# A nanobody against a bacterial N-acetyltransferase

A phenylalanine on one helix of this bacterial N-acetyltransferase sits amid the starting nanobody's side chains, touched by framework residues and all three CDRs. Acidic and small polar residues surround it, and the site extends onto nearby strands. All structures and binding effects here are model predictions, not experimental findings.

Target sequence: MDKDVPDRRGDDDENAQAVLHHEREYVTADGAVFPRKVEIEIREMEVDDIPAVFHLGEEIFTASETPTLYRTWDEFEITSLFNADQEYCFVAEMDDQLVGFALGTTVTKRKSAWKYGYLIWLGVSPKHQRQGIANRLFDHFEDKMTEEGVRIFMVDTEASNISALEFFKKRGFGNPEEHIYLSMNPKTYEQEKRKQQLAARKHKNGVNNHNENGHTAEST

Starting nanobody: QVQLVESGGGLVQAGGSLRLSCAASGFTGSIIDMGWYRQAPGKEREFVAAISSKDGSPYYADSVKGRFTISRDNAKNTVYLQMNSLKPEDTAVYYCAVFVKSEGGLIPFYRYWGQGTQVTVSS

Here is the predicted structure of the unmutated complex.
């Protein structure tokens, strides 16, 4: 191998999307200028990566910007996903630092030979955006899933997450289906019951302070 | 029908011990791990400990490392939490949790919760 010449993988061809590293420049002792290798490695996640993945997710999923994701992102969730299917969990490294992750699993429906691939979490460091890391993570995820016989890829995201929707549409995802997630907080439920009881007492006494548009009506 | 039956809670003096157990039944999917969360009054539910069904590897929150031990009996789908050197800060409702990989559904994973058992550590 010629040690004075950088690895020619990942030339500046704008269609070379399979390039595994980002080129930079360096100067040899004789003044020649060459692209410097900048290595972004995509690899399978290991158990020792769990704390770093969790920390990175804390930087990505913040309470002010992504409050729902922030509240559901915890170390046990990551540990559980790793325990379920570590071979479908990938990390991106740059200069010995984790800069991204993709966590997924497969599901086999009934006794069908068909496997469904689910991408559950995809995150990239805010400091390293627009360097193709998300695409490279998804490429590895997709390749592994295809090798294992996955025929249909599934992802879900919040309808308000336009960036994620655009990314996945460019990757060939379509046919969106809306799902309604409902939750009940007992503390909030008790507060609503008290409001309804107070409103009923005011109505009985001939005082109606609010228009209740039926939003706390009986459910069936 | 999934059922999680918790037992072993109670009142204990600081420095004492309790052993919680949780028996799980009615699952049709694969159990990935079983564990414990807790919730003190006015606080969010927090992770305590979990144990992998695959290889029995335990995982602990920092606040309980060295004091609590999680174990399980795979044949009975039962998880145990041995709580030693208990502190008043450990006072909470303890919830059993089971993480299950679904078979053939739209949602690949489910987490099931028990009814909770009260642990009270007096100072």
């Amino acid at each position: 191998m010629d040690k004075d010449v950088p690895d020619r993988r990942g030339d500046d061809d704008e269609n070379a999307q399979a390039v595994l590293h980002h080129e930079r420049e360096y100067v040899t002792a004789d003044g020649a200028v060459f692209p410097r290798k900048v290595e972004i490695e995509i690899r399978e996640m290991e158990v020792d990566d769990i704390p770093a993945v969790f920390h990175l997710g804390e930087e990505i999923f913040t309470a002010s910007e992504t409050p729902t994701l922030y509240r559901t992102w915890d170390e046990f969730e990551i540990t559980s996903l790793f325990n379920a299917d570590q071979e479908y969990c990938f990390v991106a490294e740059m200069d010995d630092q984790l800069v991204g992750f993709a966590l997924g699993t497969t599901v086999t429906k009934r006794k069908s030979a068909w496997k469904y691939g689910y991408l559950i979490w995809l995150g990239v460091s805010p400091k390293h955006q627009r360097q193709g890391i998300a695409n490279r993570l998804f490429d590895h995820f997709e390749d592994k899933m295809t090798e294992e016989g996955v025929r249909i890829f599934m992802v879900d995201t919040e309808a308000s997450n336009i960036s994620a929707l655009e990314f996945f549409k460019k990757r060939g995802f379509g046919n969106p289906e809306e799902h309604i997630y409902l939750s009940m907080n007992p503390k909030t439920y008790e507060q609503e019951k008290r409001k309804q009881q107070l409103a009923a007492r005011k109505h009985k006494n001939g005082v109606n302070n609010h228009n209740e548009n039926g939003h706390t009506a009986e459910s069936t | 029908q999934v059922q999680l039956v918790e037992s072993g809670g109670g009142l204990v003096q600081a420095g004492g011990s309790l052993r919680l157990s949780c028996a799980a039944s009615g699952f049709t999917g694969s159990i990935i791990d079983m564990g414990w969360y807790r919730q003190a009054p006015g606080k969010e539910r927090e992770f305590v400990a979990a144990i992998s069904s695959k290889d029995g590897s335990p995982y602990y929150a920092d606040s309980v490392k060295g004091r609590f031990t999680i174990s399980r009996d795979n044949a009975k789908n039962t998880v145990y939490l041995q709580m030693n050197s208990l502190k008043p800060e450990d006072t909470a409702v303890y919830y059993c949790a089971v993480f299950v990989k679904s078979e053939g559904g739209l949602i690949p994973f489910y987490r099931y919760w028990g009814q909770g058992t009260q642990v009270t550590v007096s100072s």

Numbering is sequential along each chain, with no antibody scheme. Edits are always to the binder, and each mutant is built on and compared with the baseline, the best design so far.

## The helix around target F76

In the R111K mutant, the binder's predicted hold on the target is stronger. This CDR3 position stays against target F76, while its salt bridge moves from target E77 to D74. Both side chains are positive, so lysine may simply fit this acidic patch better. R111K enters the baseline.

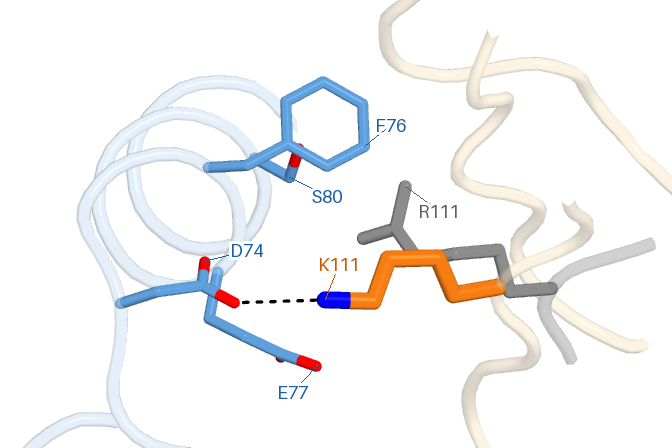
R111K beside target D74, F76, E77 and S80, with the old side chain gray, the new one orange and target residues blue. Only one of the repeated predictions is pictured each time, with dashes for its possible hydrogen bonds; the text counts only contacts that most of the models share.

The D33T mutant is predicted to bind much more strongly than the baseline. In CDR1, threonine keeps aspartate's contact with target F76 and its hydrogen bonds to the S80 and N83 side chains, though not to the S80 backbone. Binder K54 gains a hydrogen bond to the target N83 backbone. The likely benefit is removing a negative charge from an acidic neighborhood while keeping a polar group. D33T is carried forward.

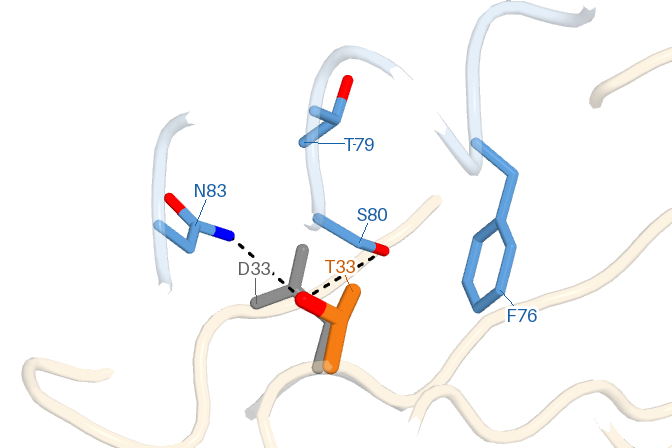
D33T with target F76, T79, S80 and N83.

Together, T33I, F99Y, I107K and Y110L look strongly unfavorable to predicted binding. Isoleucine gives up the hydrogen bonds to target S80 and N83, while binder Y99 gains one to target E77 but leaves L81. Binder positions 107 and 110 have little or no contact before or after, and binder L106 loses its backbone bond to target Y118. The blame cannot be divided among these edits, and none is kept.

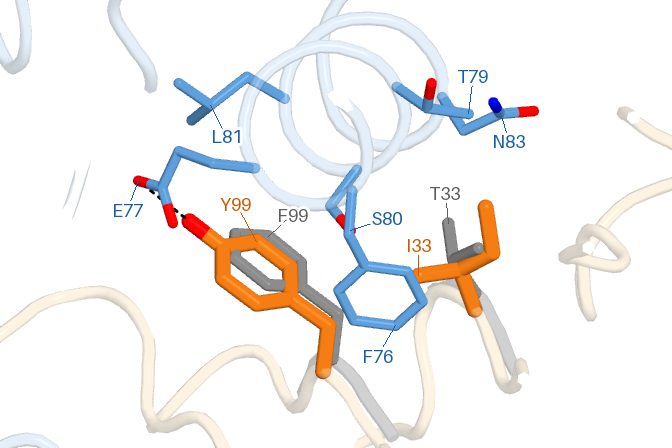
T33I and F99Y with target F76, E77, T79, S80, L81 and N83.

With F99L, G105S, L106Y and K111A, the binder is expected to bind far more loosely. The model cannot place it reliably, so the new contacts are unknown. In the baseline, binder F99 rests against target F76, S80 and L81, and binder K111 pairs with target D74 and E77. Alanine cannot form those salt bridges, which may contribute. The baseline stands.

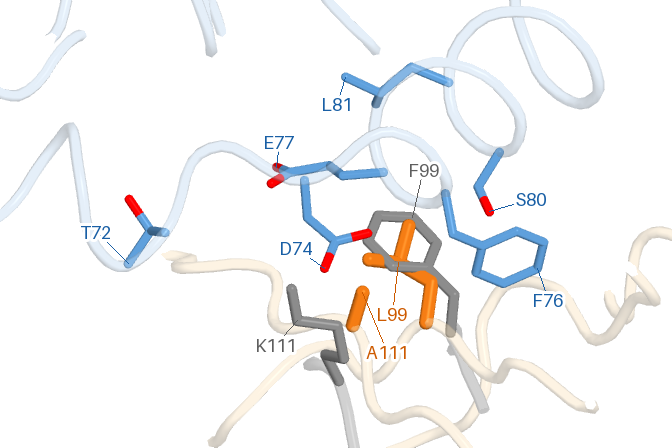
F99L and K111A near target D74, F76, E77, S80 and L81.

With T33I alone, the predicted hold on the target is weaker. Isoleucine touches target F76, T79 and S80, but lacks the hydroxyl that bonds to S80 and N83. A new bond from binder S52 to target N83 apparently does not compensate, so threonine stays. The drop is smaller than in the earlier mutant containing T33I, suggesting that its other edits also cost something.

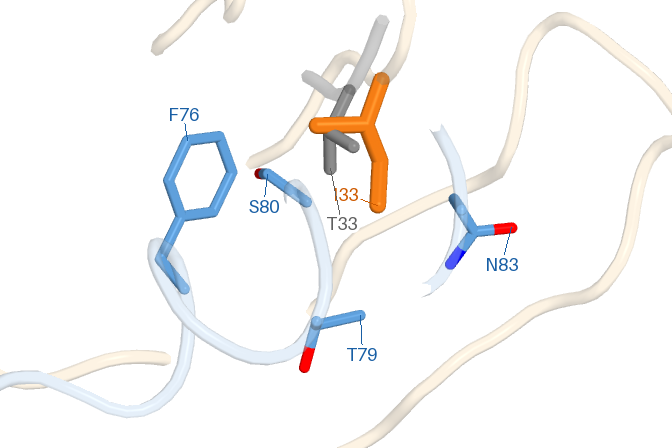
T33I with target F76, T79, S80 and N83.

The mutant combining I32V, T33N, F99K and L106Y is predicted to bind more strongly than the baseline. Asparagine's amide, both donor and acceptor, keeps the hydrogen bonds to target S80 and N83 and adds bonds to T79 and the F76 backbone. Binder K99 still lies along target F76 and S80, trading L81 contact for a salt bridge with E77. Binder V32 keeps target A84 but leaves N83, and binder Y106 meets target K109 instead of bonding to Y118. No edit can claim the gain alone, and all four join the baseline.

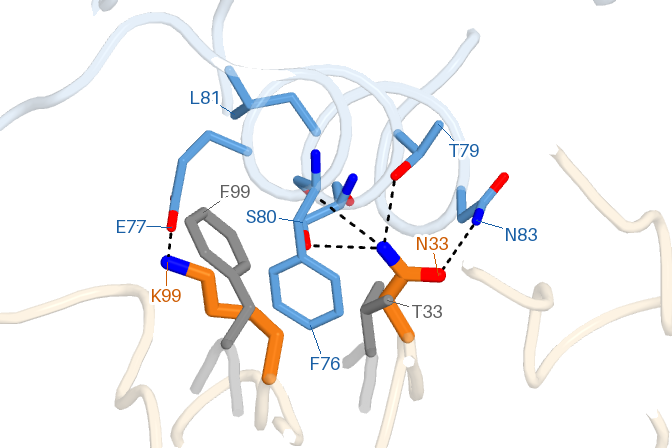
T33N and F99K with target F76, E77, T79, S80, L81 and N83.

N33D, placed in this baseline, is strongly unfavorable to predicted binding. Aspartate has nearly the same shape and still bonds to target T79, S80 and N83, but it cannot donate a hydrogen bond to the F76 backbone. Its charge is probably a liability too, as the D33T result suggests. Asparagine stays.

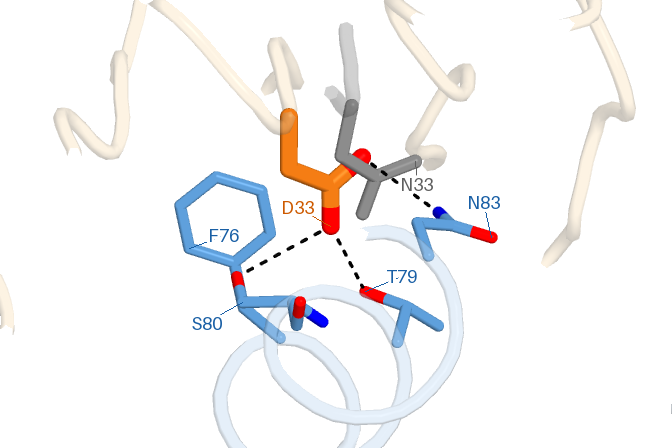
N33D with target F76, T79, S80 and N83.

## CDR2 and the CDR3 edge

With S52Y, Y59F, A97G and Y106L, predicted binding is looser. Binder Y52 spreads along the target helix from F76 to N83, where serine touches only N83. Binder F59 leaves target I50 and P51, binder G97 loses target F76, and binder L106 leaves target K109. The whole nanobody shifts, and its N33 loses the bonds to target T79 and the F76 backbone. The larger ring at position 52 may be crowding the helix, though this is not tested alone. The edits are dropped.

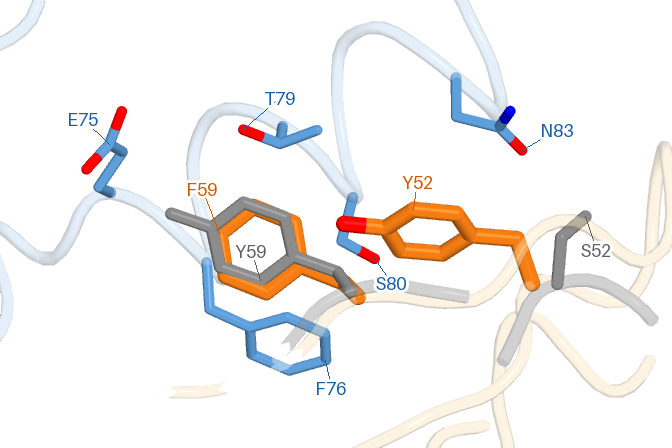
Y59F and S52Y near target E75, F76, T79, S80 and N83, with the old binder laid onto the new pose.

In the K54R mutant, the predicted hold is essentially unchanged. Lysine's hydrogen bond to the target N83 backbone gives way to arginine's glancing contact with N83 and A84. That bond seems to contribute little, and the baseline keeps lysine.

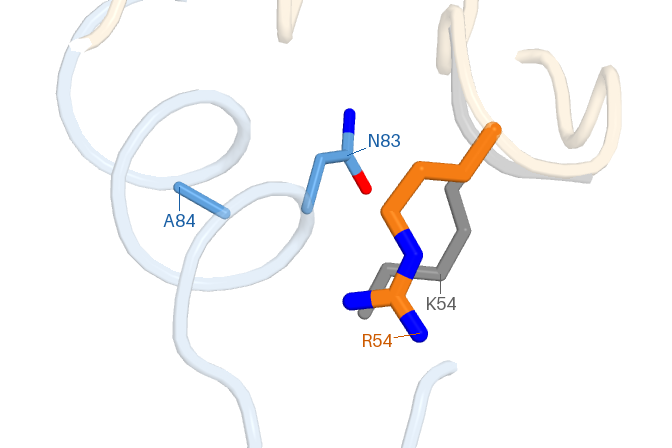
K54R beside target N83 and A84.

The S102R mutant is expected to bind about as strongly as the baseline. Serine has no lasting contact with the target, and arginine only brushes target V107, which binder E103 now also touches. This CDR3 position appears too peripheral for the added charge to matter, and the edit is not kept.

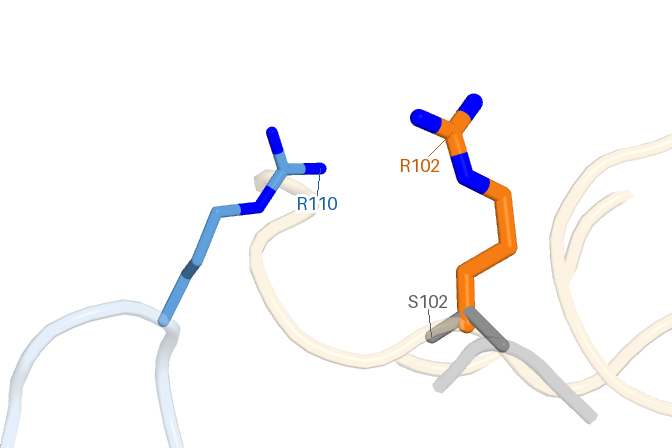
S102R with target R110.

As a set, A50I, S52G, K54S and Y106W are highly unfavorable to predicted binding. Binder I50 touches target E75 and T79 as well as F76, but binder F47 loses its contact with that ring. Binder G52 and S54 only graze target N83. Binder W106 keeps target K109 and adds Y116 and a backbone bond to Y118. Crowding around target F76 and weaker contact with N83 may outweigh these additions. The baseline is retained.

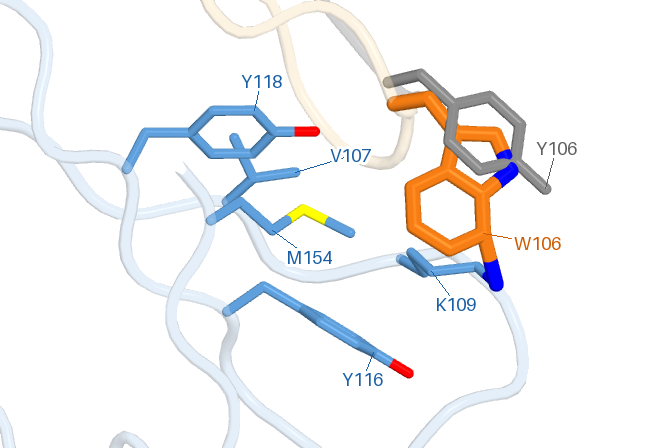
Y106W with target V107, K109, Y116, Y118 and M154.

## CDR1 and its neighbors on the helix

With N33D, G35E, Y59G and F109Y, predicted binding is far looser, and no dependable binding arrangement emerges. N33D is already costly alone, and G35E adds another acid where glycine just reaches target F76. Y59G removes a ring that lies against target I50, P51, E75 and T79, while F109Y adds a hydroxyl near target L81, A84 and T105. Any of these may contribute, and none is adopted.

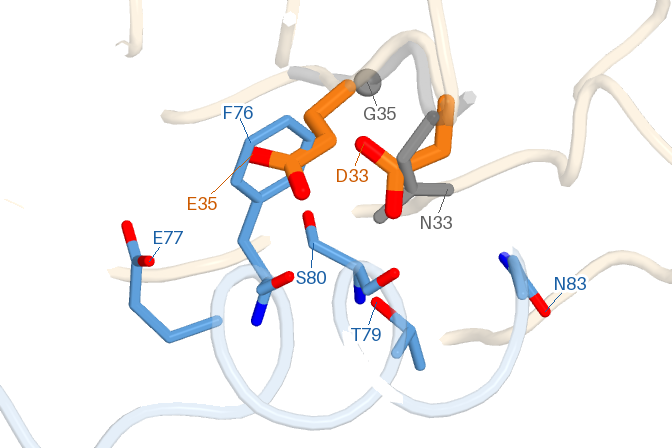
N33D and G35E near target F76, E77, T79, S80 and N83, with the mutant laid onto the earlier design's pose.

In the N33I mutant, the predicted hold is weaker. Isoleucine covers target F76, T79 and S80 but forms none of asparagine's hydrogen bonds. As with T33I, binder S52 picks up a bond to target N83, yet nonpolar contact seems a poor substitute for the polar network. Asparagine remains.

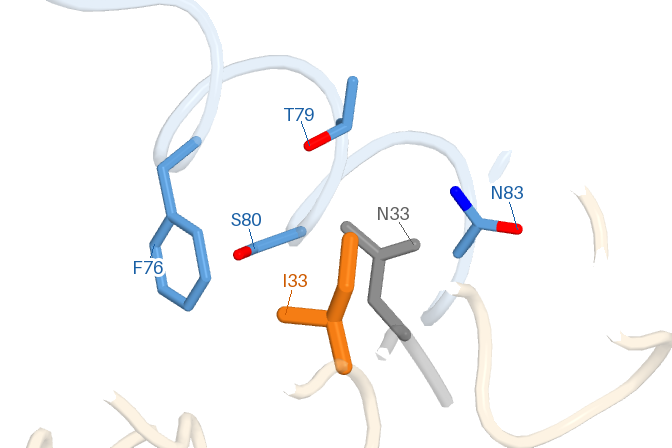
N33I with target F76, T79, S80 and N83.

The mutant carrying V32A, N33S, K99L and G105S is predicted to bind much less strongly than the baseline. Binder S33 bonds to target S80 and N83 but not to T79 or the F76 backbone, and binder L99 cannot form the salt bridge with target E77. Binder A32 still touches target A84, and binder position 105 remains marginal. The lost polar contacts are plausible causes, though neither edit is isolated. The baseline is unchanged.

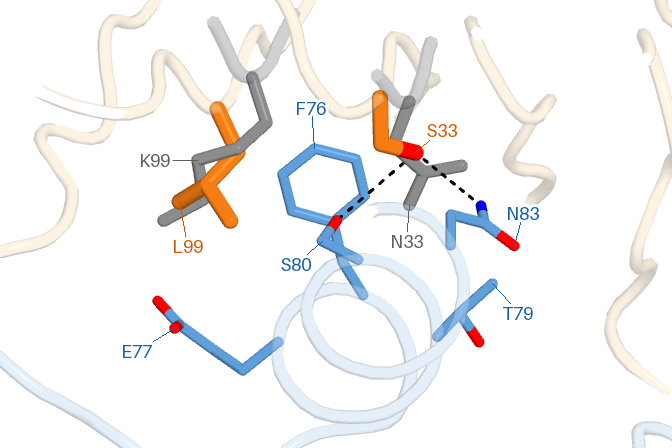
N33S and K99L with target F76, E77, T79, S80 and N83.

## What the target wants from a binder

The best design carries I32V, D33N, F99K, L106Y and R111K relative to the start, and is predicted to bind far better, with a confidently modelled interface.

Final nanobody: QVQLVESGGGLVQAGGSLRLSCAASGFTGSIVNMGWYRQAPGKEREFVAAISSKDGSPYYADSVKGRFTISRDNAKNTVYLQMNSLKPEDTAVYYCAVKVKSEGGYIPFYKYWGQGTQVTVSS

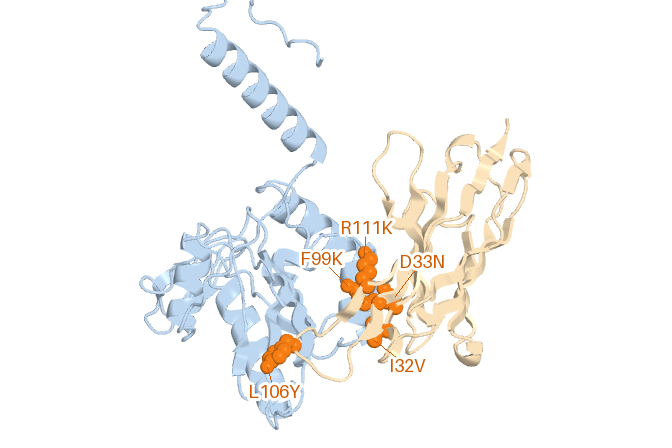
The whole final complex, target pale blue and binder pale orange, with side chains that differ from the start as orange spheres.

The predictions favor a neutral, hydrogen-bonding side chain at binder position 33, facing target T79, S80 and N83. Threonine outperforms aspartate and isoleucine there, as does asparagine, which also reaches the target F76 backbone. They favor lysine over arginine at binder position 111, by target D74 and E77. Binder K99 complements the same acidic patch, although it is never tested alone.

In the best model, binder Y37, F47, A50 and A97 help enclose target F76, and binder Y59 lies against the helices alongside. Binder F109 covers target L81, A84 and T105, while binder K101 pairs with target D85. These positions are not varied singly, so their case rests mainly on the modelled structure. Binder positions 54 and 102 tolerate arginine without gain.

Above all, the predictions argue against an acid at binder position 33, and also against isoleucine there. More tentatively, they disfavor added bulk at binder positions 35, 50 and 52, and removal of the positive charges facing target D74 and E77.